# Mutating a minibinder against the bacterial outer membrane lipoprotein Blc

Target, Blc: MAVSRYREHMRALLKLLPLVLVASCATGANLRPPATVAEVDISRYMGKWHEIARLPNDFQDQCVADNTAEYTLRDDGRIDVVNRCRTADGEMETVRGIARVQEDDSSNAKLEVSFFDILGWRPVWGDYWIIGLERDYDWAVVGHPDRKYGWILSRAPRLTDTTRERIDRLLREHGYDPEEFTETR

Starting binder, 64 residues: MKENYSPEEKEVMELGRAGLAQGFTENQFFMFMAMLQDKYGVPVAELAEVVLKEHEEEERKKNQ

The site joined Blc's N-terminal helical region to loops bearing F59, F116, I118 and V124. The binder's second helix supplied most of the contacts, flanked by its first and third helices. All structures and binding effects described here were computed, not measured. Each mutant was made from the parent, the best design up to that point.

## Mutant 1: A to V at position 18, E to Y at position 49

Binder A18 grazed target I118, and binder E49 formed a salt bridge with target K15. Predicted binding held level, and the parent stayed. V18 packed against target I118 and L119, and Y49 against target Y6 and M10, perhaps offsetting the lost bridge.

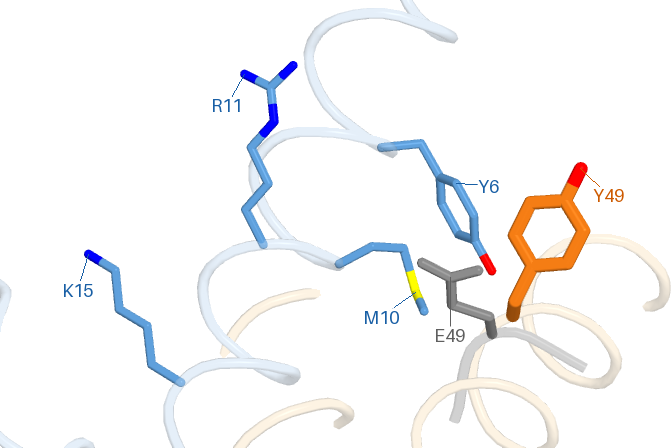
E to Y at position 49, with the old side chain gray, the new one orange and target Y6, M10 and K15 blue. Only one of the repeated predictions is pictured each time, with dashes for its possible hydrogen bonds; only those that persist from model to model count as bonds in the text.

## Mutant 2: M to V at position 35, K to L at position 39

Binder M35 lay against target F116 and V124, while K39 touched target V124 and hydrogen-bonded to the P123 backbone. The modelled interface deteriorated sharply, and both mutations were dropped. No reliable pose emerged, though valine's poor helix propensity or the loss of lysine's hydrogen-bond donor may have contributed.

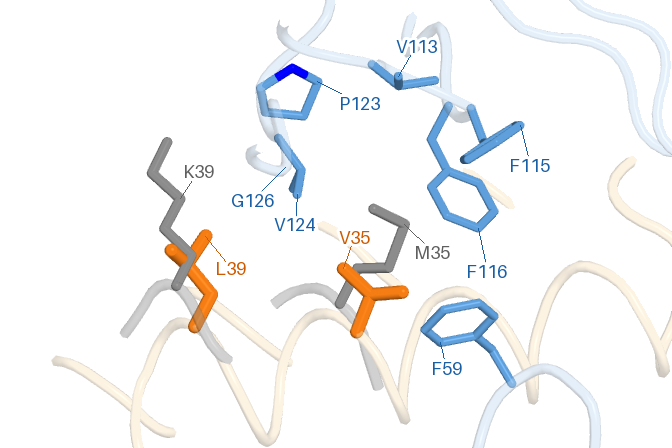
M to V at position 35 and K to L at position 39, near target F116, P123 and V124.

## Mutant 3: Q to E at position 28, M to L at position 35

In binder helix 2, Q28 brushed target F116, and M35 met target F116 and V124. The pair was predicted to boost binding, and this mutant became the parent. E28 packed against target F116, and L35 added target F59. Leucine may fit this hydrophobic patch better, but neither mutation was tested alone.

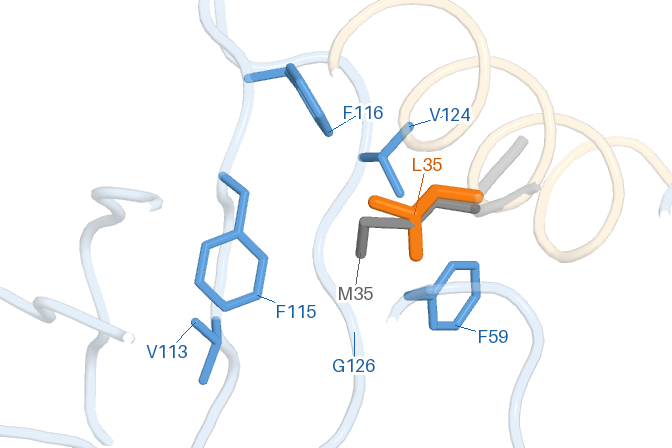
M to L at position 35, among target F59, F116 and V124.

## Mutant 4: F to D at position 30, A to Y at position 34

Binder F30 rested on target M10, R11 and L14, and A34 on target F59. By the model, binding was about as likely as before, so the parent remained. The pose shifted: D30 formed a salt bridge with target R5, and Y34 hydrogen-bonded to target H9, possibly compensating for the lost phenyl ring.

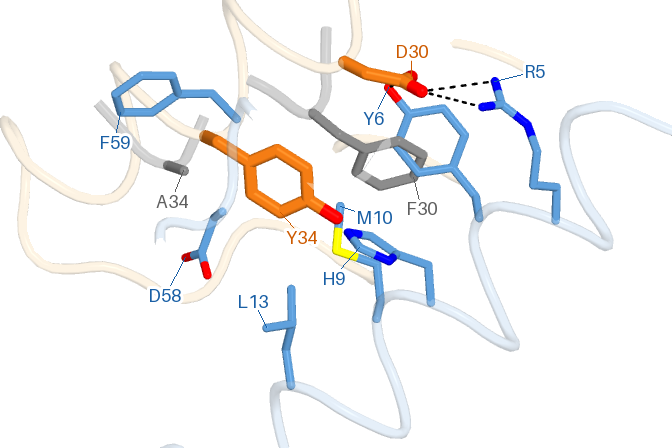
F to D at position 30 and A to Y at position 34, with target R5, Y6 and H9.

## Mutant 5: E to K at position 8, A to Y at position 34

Binder E8, in helix 1, had no stable target contact, while A34 touched target F59. Predicted binding hardly moved, and neither mutation was kept. K8 found no partner either, and Y34 reached target M10, L14, L17 and D58 without evident benefit.

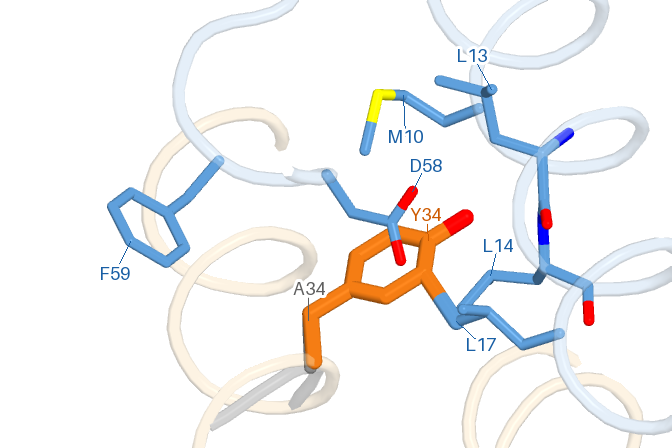
A to Y at position 34, beside target M10, L14, L17 and D58.

## Mutant 6: F to Y at position 24, N to F at position 27

Binder loop residue F24 contacted target F116 and I118, and N27 in helix 2 touched target Y6. The modelled interface improved greatly, making this the parent. Y24 added a hydrogen bond to the target's D117 backbone. F27 lay across target Q62, C63, C85, T87 and E93, its own backbone hydrogen-bonding to Q62. Either the loop's new bond or the ring's broad packing could have explained the gain.

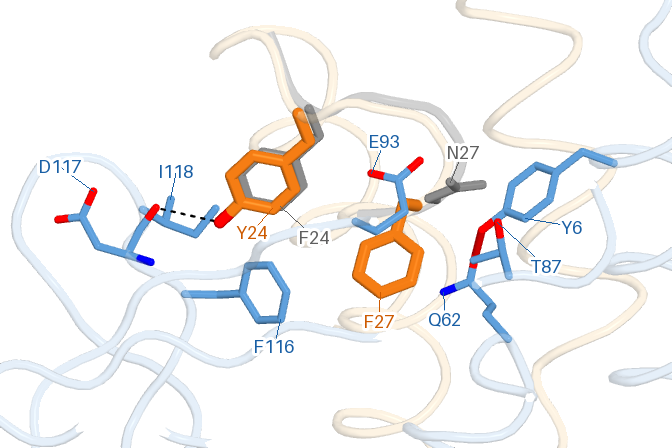
F to Y at position 24 and N to F at position 27, with target Q62, T87, E93 and D117.

## Mutant 7: A to Y at position 34

Binder A34 now sat against target D58 and F59. The mutation was predicted to leave binding much the same and was not retained. Y34 met the same residues, suggesting that alanine already sufficed.

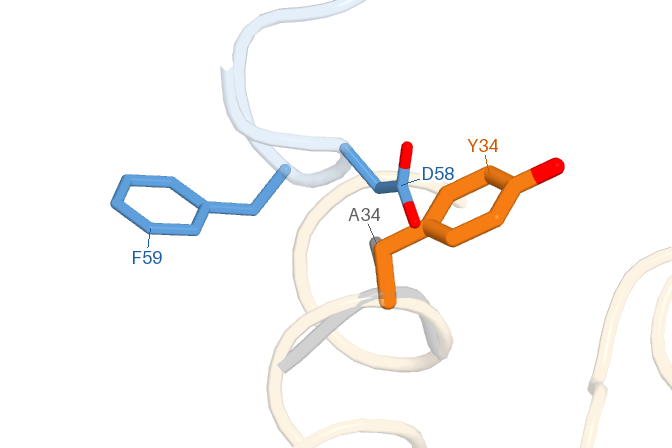
A to Y at position 34, against target D58 and F59.

## Mutant 8: L to F at position 36

Binder L36, in helix 2, only skimmed target V124. The mutant was far less likely to bind, by the model, and was discarded. With no dependable pose, the cause was unclear; the larger ring may have disturbed the binder's own helix packing.

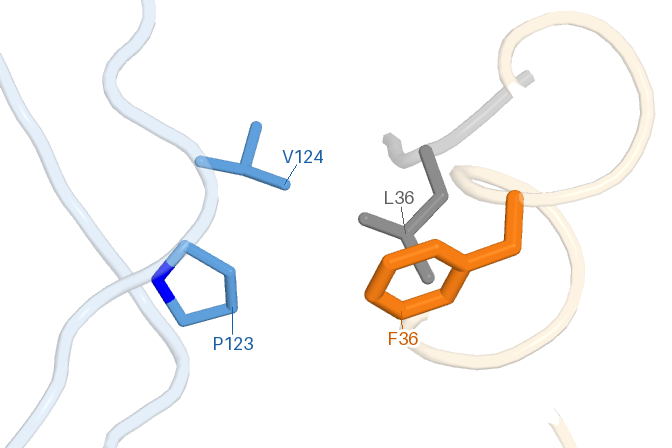
L to F at position 36, near target P123 and V124.

## Mutant 9: L to S at position 15, F to L at position 27

Binder L15 packed against target W121 and P123, and F27 covered the patch around target Q62. Together the mutations were predicted to diminish binding severely, and the parent stood. No pose was trustworthy. Both removed hydrophobic surface, a plausible cause, but their effects could not be separated.

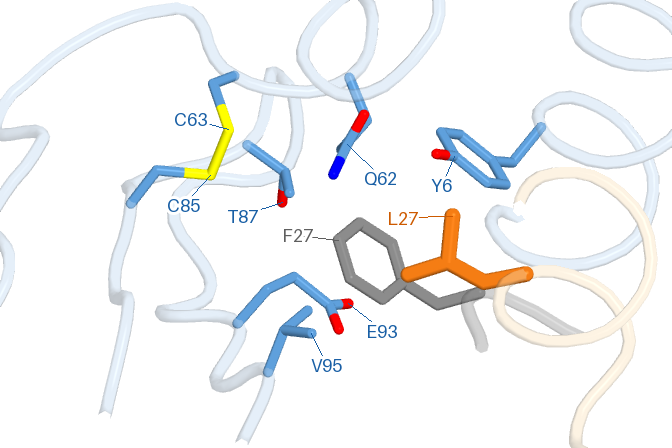
F to L at position 27, with target Q62, C85, T87 and E93.

## Mutant 10: A to L at position 18

Binder A18, in helix 1, contacted target I118. The modelled interface was about as good as before, and alanine stayed. L18 added target L119, while binder L15 exchanged target W121 for I118, apparently an even trade.

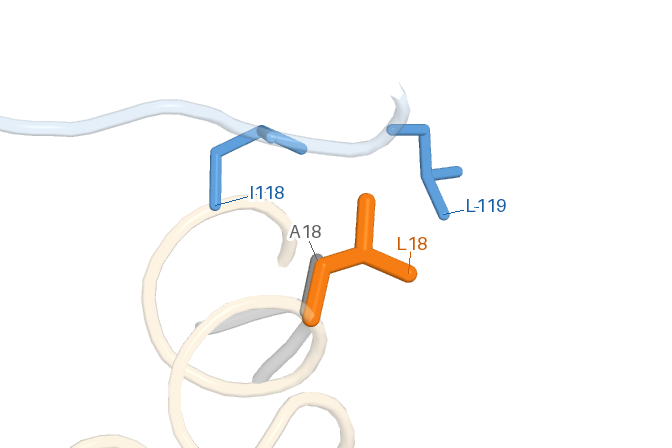
A to L at position 18, beside target I118 and L119.

## Mutant 11: Y to L at position 24

Binder Y24 touched target F116 and I118 and hydrogen-bonded to the D117 backbone. Little changed in predicted binding, and the parent was retained. L24 kept only target F116, while binder E49 gained a salt bridge with target R11. The hydrogen bond seemed dispensable, pointing to F27 as the main contributor in mutant 6.

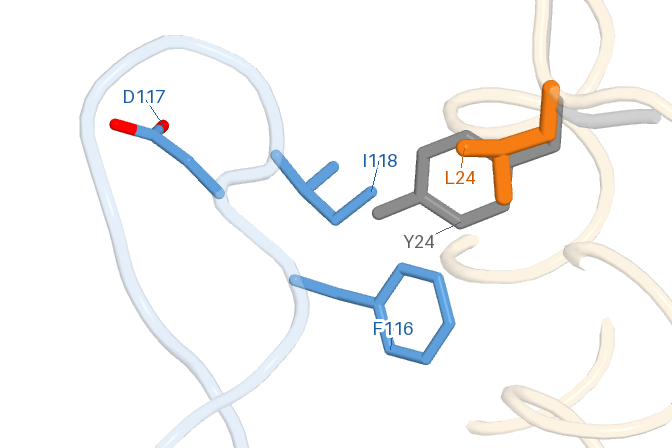
Y to L at position 24, near target F116, D117 and I118.

## Mutant 12: F to D at position 30, A to Y at position 34

In this parent, binder F30 met target M10, R11 and L14, and A34 met target D58 and F59. The pair again left predicted binding about level and was set aside. Y34 kept alanine's partners. D30 hydrogen-bonded to target Q62 but approached the like charge of target D61, so gains and losses may have cancelled.

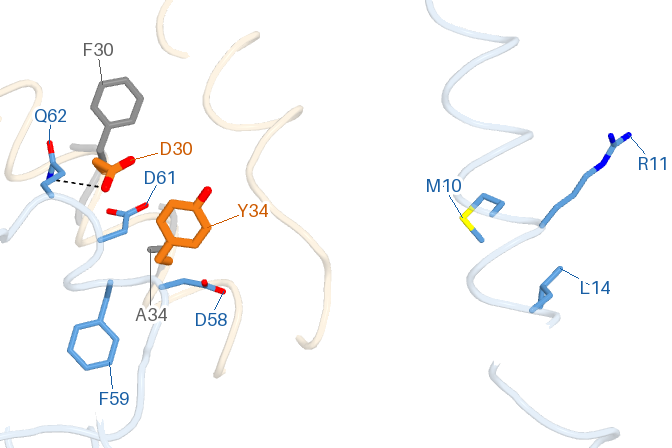
F to D at position 30 and A to Y at position 34, with target D58, F59, D61 and Q62.

## Mutant 13: F to L at position 27

Binder F27 spanned target Q62, C63, C85, T87 and E93. This single mutation made the modelled interface deteriorate greatly and was rejected. L27 touched only target Y6 and E93, and binder M31 and A34 both lost target F59. The broad, flat ring probably helped seat helix 2, and its loss alone could have accounted for mutant 9.

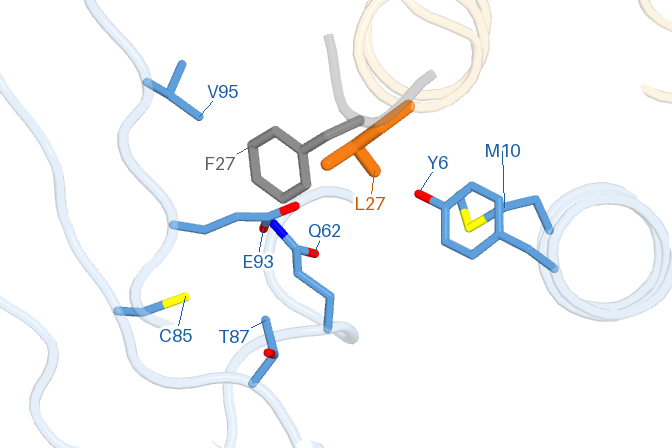
F to L at position 27, among target Y6, Q62, T87 and E93.

## Mutant 14: A to L at position 18, A to Y at position 34

Binder A18 lay against target I118, and A34 against target D58 and F59. By the model, the mutant was about equally likely to bind, and it was not adopted. Both larger residues kept the same partners, so their bulk apparently added little.

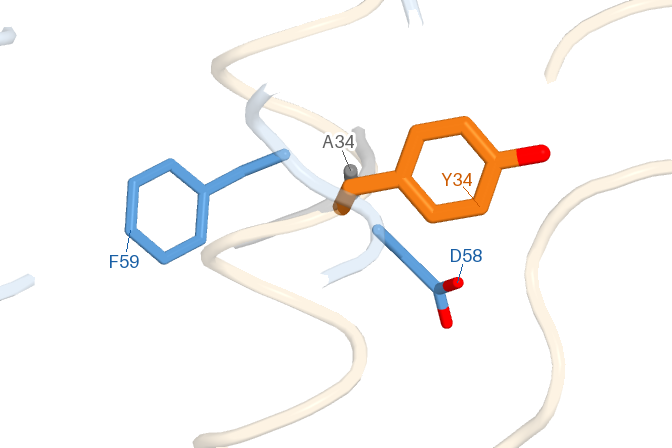
A to Y at position 34, next to target D58 and F59.

## Mutant 15: L to W at position 15, A to W at position 18

Along binder helix 1, L15 contacted target W121 and P123, and A18 contacted target I118. Predicted binding diminished steeply, and the parent stayed. No convincing pose formed; two tryptophans a turn apart may have crowded each other or the target loop.

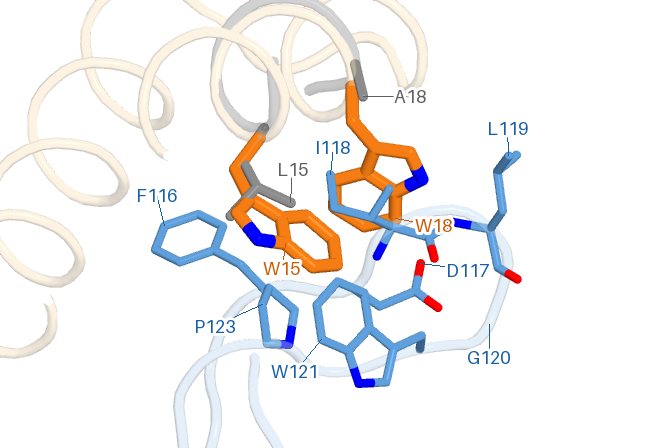
L to W at position 15 and A to W at position 18, laid onto the parent's pose beside target I118, W121 and P123.

## Mutant 16: K to I at position 39

Binder K39, in helix 2, hydrogen-bonded to the target's P123 backbone. Isoleucine was predicted to diminish binding and was not kept. I39 packed against target V124, but its side chain could not donate a hydrogen bond, a loss that probably also contributed in mutant 2.

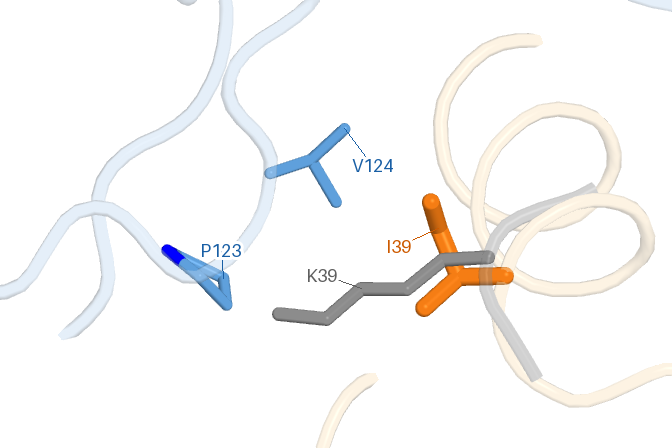
K to I at position 39, with target P123 and V124.

## Mutant 17: A to F at position 34

Binder A34 rested on target D58 and F59. The modelled interface neither improved nor deteriorated appreciably, so alanine remained. F34 additionally reached target M10 and L14, and the contacts did not explain why this brought no gain.

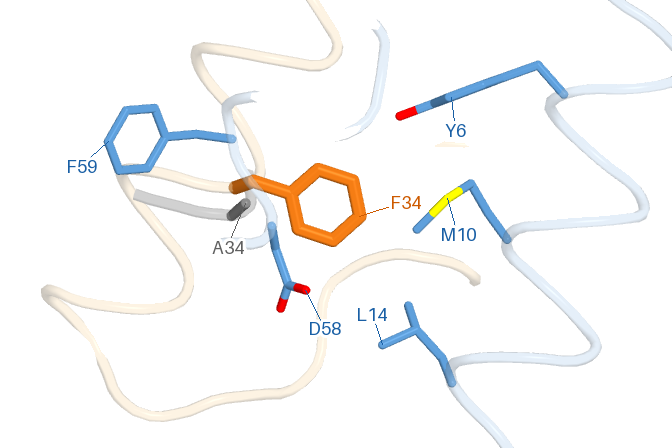
A to F at position 34, among target M10, L14, D58 and F59.

## Mutant 18: G to A at position 19

Binder G19, in helix 1, made only glancing contact with target I118. By the model, the mutant was more likely to bind, and it became the parent. A19 still only grazed target I118, which gained contact with binder L15 and lost it with binder A18 and Y24. These shifts offered no clear explanation; alanine may have steadied the helix relative to flexible glycine.

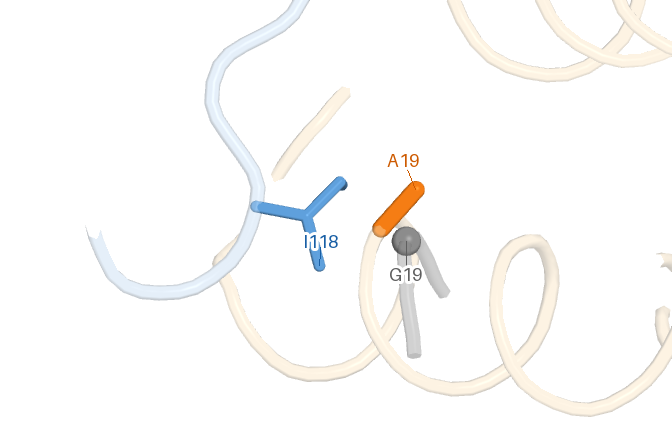
G to A at position 19, near target I118.

## The resulting design and what the predictions favor

Mutant 18 was the best overall and, by the model, far more likely to bind than the start. Its confidently predicted complex carried the new binder residues A19, Y24, F27, E28 and L35.

Final binder: MKENYSPEEKEVMELGRAALAQGYTEFEFFMFMALLQDKYGVPVAELAEVVLKEHEEEERKKNQ

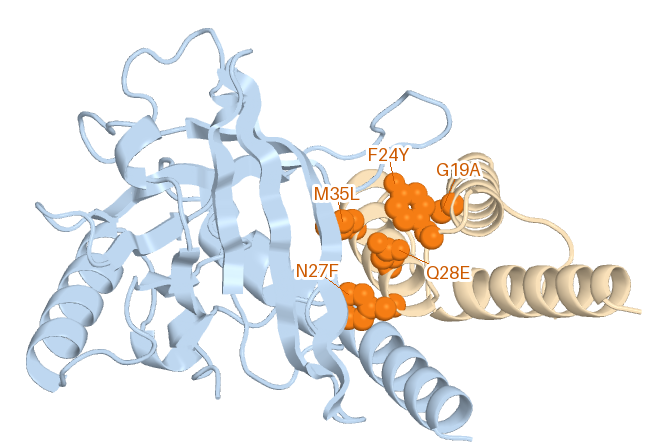
The final complex, with the target pale blue, the binder pale orange and side chains that differ from the start as orange spheres.

The predictions favor a hydrophobic helical face, with binder M31, F32 and L35 covering the target patch formed by F59, F116, I118 and V124. The clearest preferences are an aromatic ring at binder position 27, against target Q62, C85, T87 and E93, and a hydrogen-bond donor such as lysine at position 39, reaching the target's P123 backbone. Binder E28 and L35 are favored as a pair, and alanine is preferred to glycine at 19. Around the edge, binder Q22 hydrogen-bonds to the target backbone, E26 and E56 pair with target R7, and D38 pairs with target K148, although none of these was varied.

Extra bulk at binder position 34, valine or leucine at 18, and leucine at 24 appear tolerated without predicted gain. The predictions argue against leucine at 27, phenylalanine at 36, an aliphatic residue at 39, and paired tryptophans at 15 and 18.